# Designing a nanobody against antibiotic biosynthesis monooxygenase

The target is antibiotic biosynthesis monooxygenase from Micrococcales.

Target sequence: MADNKTTGENSSYMLHGRLRSTAGEGDTLASILSEQERSEPMPGCRLYLVARDPQDADAVWVTEVWDTEAAHCASLEIPAVQERIARAMPIIDREGMTQQELVAVAGIPSAP

Starting nanobody, numbered sequentially along the chain: EVQLVESGGGLVKPGGSLRLSCAASGFTLSKYIIAWFRQAPGKEREFVSAIVASGSTAYARSVKGRFTISRDNAKNSLYLQMNSLRAEDTAVYYCAAASFRDWLDMWQDVKYWGQGTLVTVSS

All structures and binding outcomes here come from computation rather than measurement.

## Round 1: V52F

Problem: The starting nanobody is the first template. What happens when its CDR2 valine becomes phenylalanine?

Solution: V52F ranks better and enters the template. Valine touches target Q82 and A86, while the ring also reaches I85 and M89. Covering more of this helix's hydrophobic face apparently outweighs losses elsewhere, including binder I33's contact with target M89.

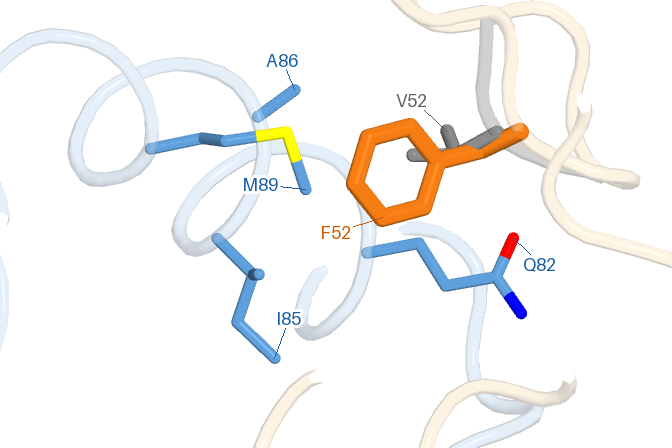
V52F, with the old side chain gray, the new one orange, and target Q82, I85, A86 and M89 blue. In every panel, a dashed line is a polar contact in that particular model; a bond that most other predictions lack is treated as absent in the text.

## Round 2: F52S and W107Y

Problem: What follows from serine at CDR2 position 52 and tyrosine at CDR3 position 107?

Solution: F52S with W107Y ranks far worse, so the template stays. Both original rings lie against target M89, and binder W107 also meets target R94. The variant cannot be placed reliably, so lost packing is only a plausible explanation.

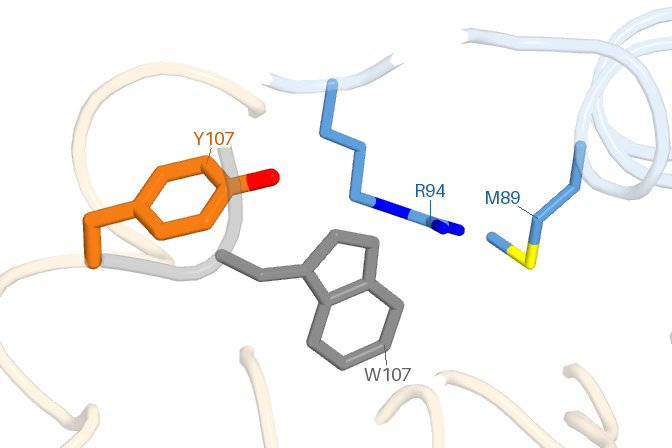
W107Y overlaid on the template's pose, beside target M89 and R94.

## Round 3: W103F and L104Y

Problem: How does CDR3 respond to a smaller ring at 103 and a new ring at 104?

Solution: W103F with L104Y is predicted to be tolerated, ranking about level, and is not kept. Binder W103 touches target I85 and I92, whereas phenylalanine meets L19, I85, A88, M89 and M97. Binder Y104 settles against target M97. The broader packing brings no net gain, perhaps because binder R101 loses its salt bridge to target E69.

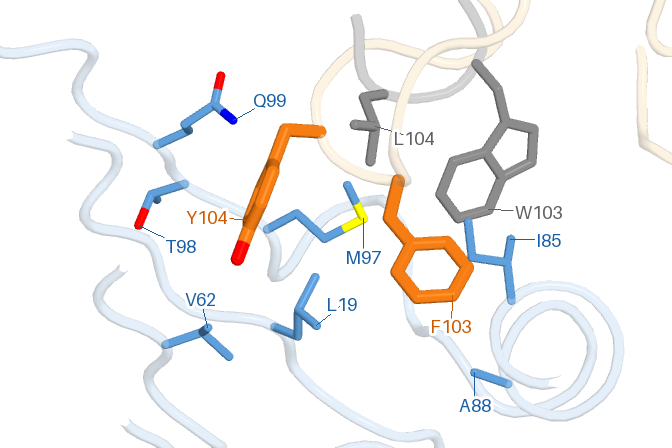
W103F and L104Y near target L19, I85, A88 and M97, with the template overlaid on the new pose.

## Round 4: D102N and W103R

Problem: What if CDR3 gives up a negative charge and exchanges this tryptophan for arginine?

Solution: The modelled interaction gets stronger with D102N and W103R, and both join the template. Binder R103 leaves tryptophan's hydrophobic partners to form a salt bridge with target E64, hydrogen bonds with H72 and S75, and packing against M42 and L76. Binder N102 touches target L15 and hydrogen-bonds to Q99, where aspartate had no steady partner.

Binder L104 and M106 gain packing too. Together, these gains seem to outweigh the arginine's proximity to positively charged target R84.

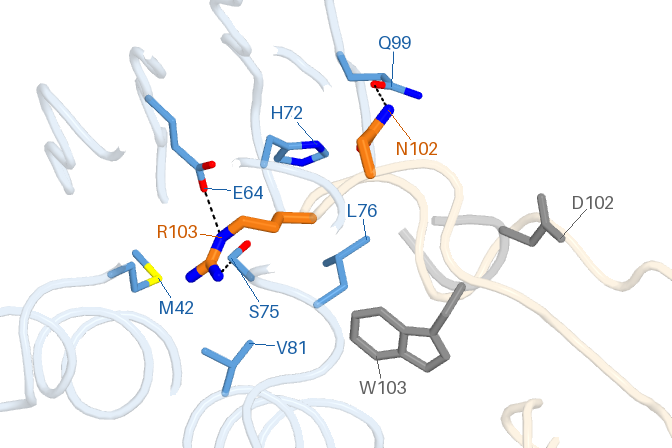
D102N and W103R near target E64, H72, S75 and Q99, with the earlier binder overlaid on the new pose.

## Round 5: S54T and F100V

Problem: How do beta-branched side chains fare at CDR2 position 54 and CDR3 position 100?

Solution: S54T with F100V underperforms badly in silico and is dropped. Threonine still hydrogen-bonds to target Q82, but loses serine's backbone bond to it and the contact with P79. Valine keeps target L76 but misses I85, which phenylalanine reaches. Either edit could be responsible.

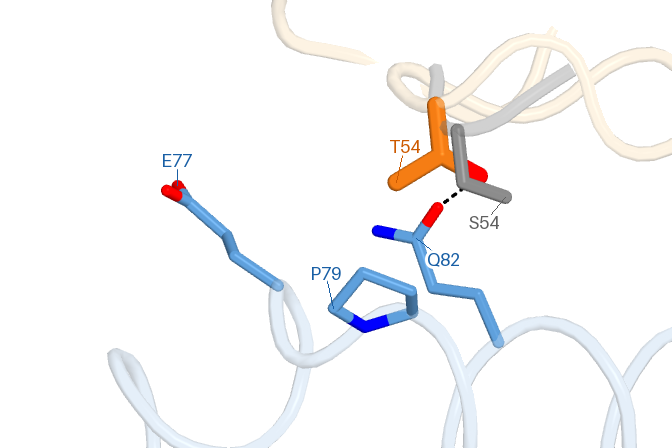
S54T beside target E77, P79 and Q82.

## Round 6: S54L and D105E

Problem: What about leucine at 54, with a longer acid at CDR3 position 105?

Solution: S54L with D105E is expected to hurt, leaving the template unchanged. Leucine retains the backbone hydrogen bond to target Q82 but has no hydroxyl for serine's other bond. Binder E105 only grazes target M97 and Q99, giving up aspartate's hydrogen bond to Q99. Both polar losses may contribute.

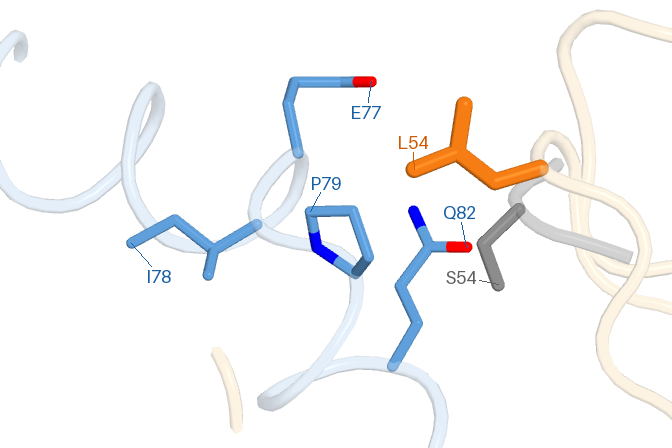
S54L beside target E77, I78, P79 and Q82.

## Round 7: A50D and A53K

Problem: What happens when two CDR2 alanines become charged?

Solution: A50D with A53K is predicted to be very damaging and is discarded. Both alanines scarcely reach the target. Binder K53 gains a salt bridge to target E77, but binder R101 loses its own to target E101. Binder D50 presses against hydrophobic target M89, where shielding a charge from water may be costly.

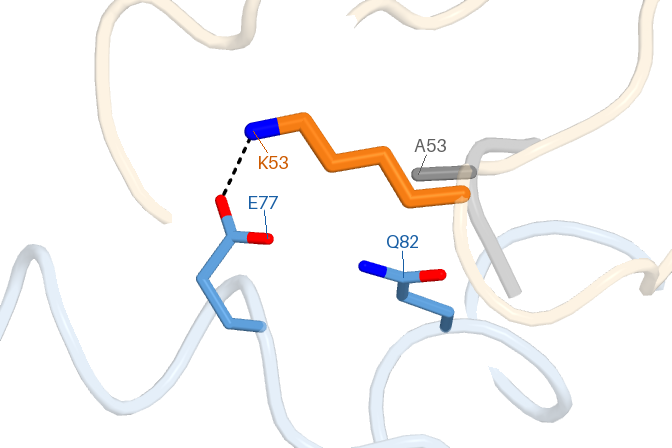
A53K beside target E77 and Q82.

## Round 8: S54L

Problem: How does leucine at 54 behave alone?

Solution: S54L ranks worse, so serine stays. Leucine adds packing against target E77 and keeps P79 and Q82, but again loses the side-chain hydrogen bond to Q82. This isolated edit suggests that a small polar group is worth more here than added bulk.

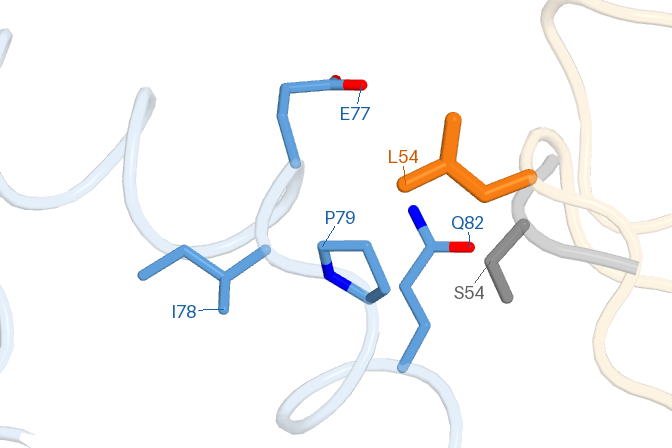
S54L with target E77, I78, P79 and Q82.

## Round 9: F52G and R101T

Problem: What comes of glycine at 52 and threonine at CDR3 position 101?

Solution: F52G with R101T ranks far worse and is set aside. The edits remove the ring covering the target helix and the charge that pairs with target E101. No dependable pose emerges, so contacts cannot show which removal matters more.

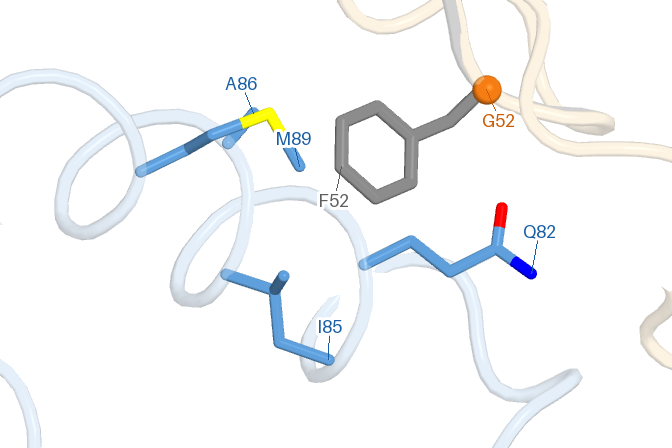
F52G overlaid on the template's pose, beside target Q82, I85, A86 and M89.

## Round 10: W107F and Q108G

Problem: What if CDR3 positions 107 and 108 both shrink?

Solution: W107F with Q108G outperforms the template in silico, and both are carried forward. Phenylalanine preserves tryptophan's packing against target M89 and R94. Glycine gives up glutamine's contact with target M97, and binder R101 loses its salt bridge to target E101. These contacts do not explain the gain.

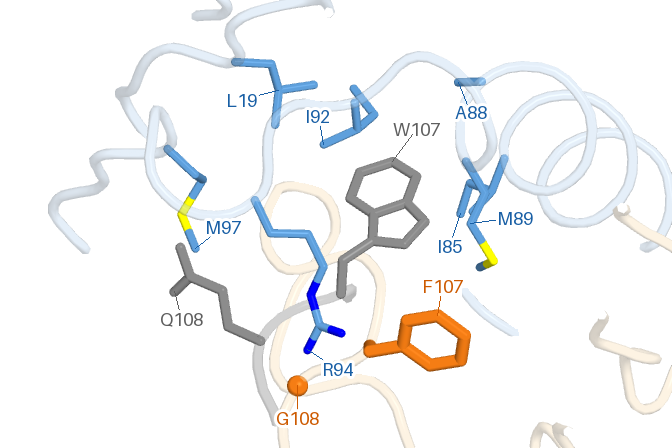
W107F and Q108G near target M89, I92, R94 and M97.

## Round 11: F52L and S56I

Problem: How does CDR2 fare with aliphatic side chains at 52 and 56?

Solution: With F52L and S56I the modelled interaction gets weaker, and neither is kept. Leucine holds target Q82 and M89 but loses I85 and A86. Isoleucine rests against target Q82 and E83, which serine only brushed, while binder S54 loses its packing and backbone hydrogen bond. The loop may sit less snugly on the helix.

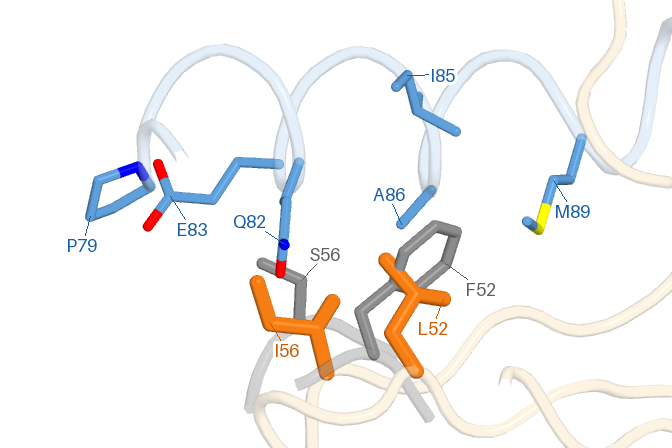
F52L and S56I beside target Q82, E83, I85, A86 and M89.

## Round 12: R103W and M106I

Problem: What happens when tryptophan returns to 103 and CDR3 position 106 becomes isoleucine?

Solution: R103W with M106I is predicted to be damaging, so the template holds. Tryptophan lies against target L19, L33, I85 and A88, abandoning arginine's polar bonds to E64, H72 and S75. Isoleucine trades methionine's contact with target L19 for M89. The missing polar bonds are a likely cost, though the pair cannot establish that.

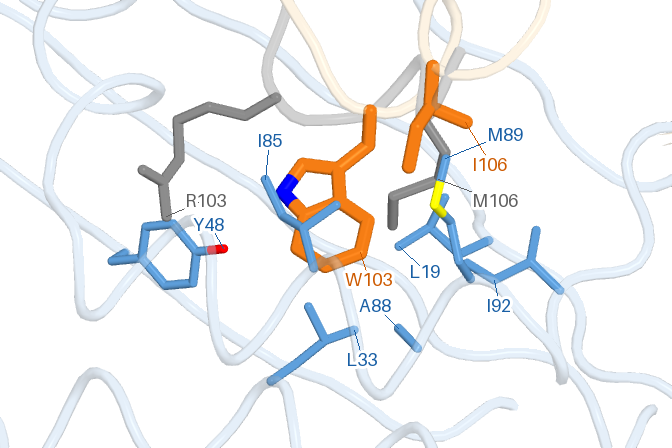
R103W and M106I near target L19, L33, I85, A88 and M89.

## Round 13: F100K and R101K

Problem: What do adjacent lysines do in CDR3?

Solution: F100K with R101K underperforms in silico and is not adopted. Binder K100 keeps target L76 and forms a salt bridge with E77, but loses I85. Position 101 hardly touches the target before or after. Binder D105 also gains a salt bridge, to target R94, so added charge pairs may be a poor exchange for the ring's packing.

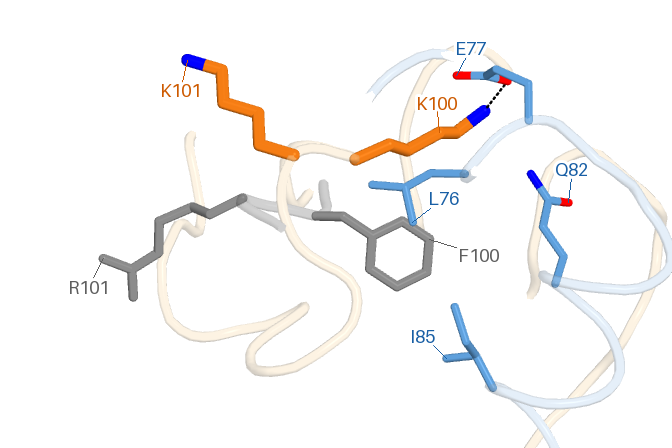
F100K and R101K near target L76, E77, Q82 and I85.

## Round 14: R103W

Problem: What does tryptophan at 103 do by itself?

Solution: R103W ranks worse, and arginine remains. The ring touches target L33 and I85 but replaces none of the bonds to E64, H72 and S75. Neighboring binder L104 also loses target L15 and G17. This isolates arginine's advantage, which probably comes from its polar network and the way it seats the loop.

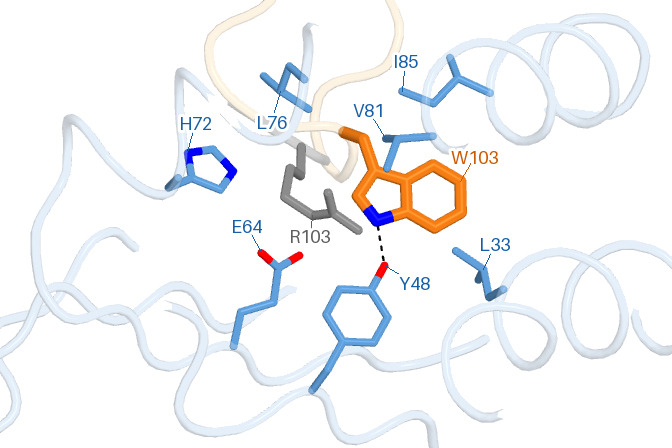
R103W among target L33, E64, H72 and I85.

## Round 15: F52L and R103W

Problem: How do leucine at 52 and tryptophan at 103 combine?

Solution: F52L with R103W is expected to hurt and is left out. Leucine loses target M89 this time, again covering less helix than phenylalanine. Tryptophan meets target L19, L33 and L76 without arginine's polar bonds. A restored salt bridge from binder R101 to target E101 apparently cannot compensate.

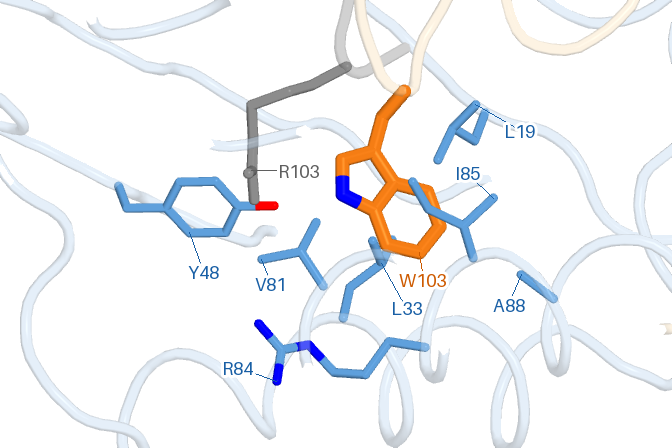
R103W near target L19, L33, Y48 and I85.

## Round 16: N102L and R103F

Problem: What if positions 102 and 103 both turn hydrophobic?

Solution: The modelled interaction gets much weaker with N102L and R103F, so both are discarded. Leucine touches target Q99 and E101 but lacks asparagine's hydrogen bond. Phenylalanine contacts target L19, L33, L76 and I85 and cannot pair with E64. Binder L104 also loses target L15 and V62. Packing seems unable to replace the polar bonds here.

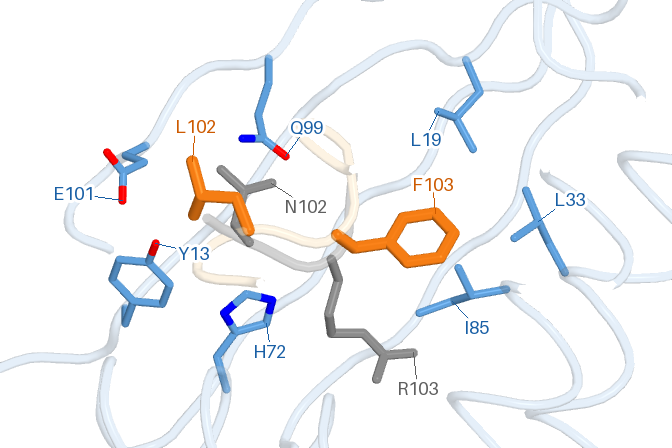
N102L and R103F near target L19, L33, I85, Q99 and E101.

## Round 17: R103H and F107I

Problem: What follows from histidine at 103 and isoleucine at 107?

Solution: R103H with F107I ranks far worse and is not kept. Histidine occupies arginine's site and hydrogen-bonds to target S75 but, being shorter and mostly neutral, makes no salt bridge with E64. Isoleucine keeps target M89 and loses R94. Both changes could contribute.

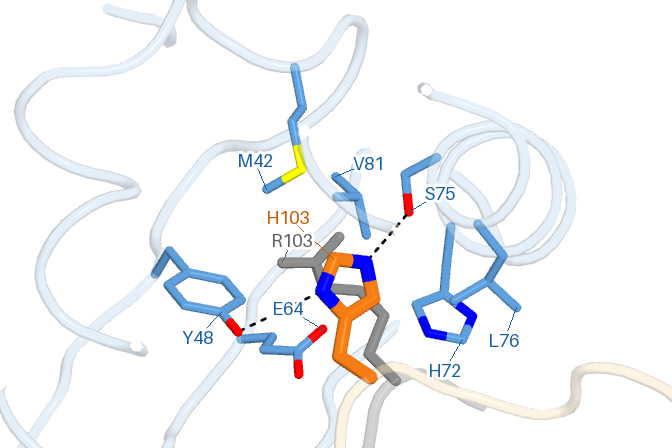
R103H among target M42, Y48, E64, H72 and S75.

## The resulting design

The best design carries V52F, D102N, W103R, W107F and Q108G. It ranks far better than the start and has a confidently predicted interface.

Final sequence: EVQLVESGGGLVKPGGSLRLSCAASGFTLSKYIIAWFRQAPGKEREFVSAIFASGSTAYARSVKGRFTISRDNAKNSLYLQMNSLRAEDTAVYYCAAASFRNRLDMFGDVKYWGQGTLVTVSS

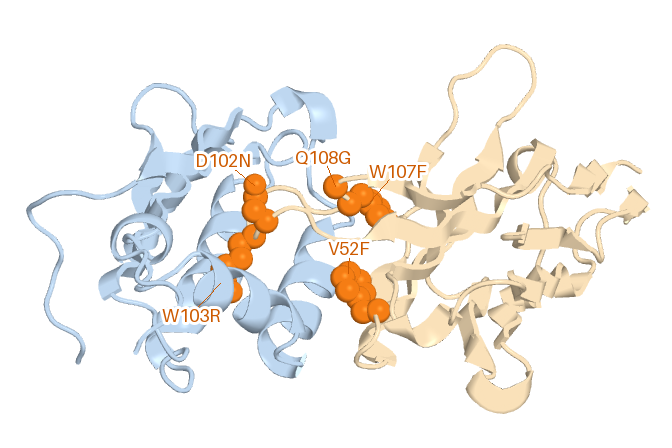
The final complex, with the target pale blue, the binder pale orange and side chains changed from the start as orange spheres.

## What this target wants

In CDR2, the predictions favor an aromatic ring at 52, spanning target Q82, I85, A86 and M89, and a small hydrogen-bonding serine at 54. Binder F47 and A58 add packing around target M89, while binder R61 pairs with target E25.

In CDR3, they favor arginine at 103 to engage target E64, H72 and S75, alongside a neutral amide at 102 for target Q99. Hydrophobic residues surround these: binder F100 against target L76 and I85, binder L104 and M106 around target L19, and binder F107 against target M89 and R94. Only the preferences at 52, 54 and 103 are supported by isolated edits.

The predictions argue against shrinking position 52, enlarging 54 or trading the arginine at 103 for a ring. More tentatively, they discourage removing the rings at 100 and 107 or placing an acid against target M89.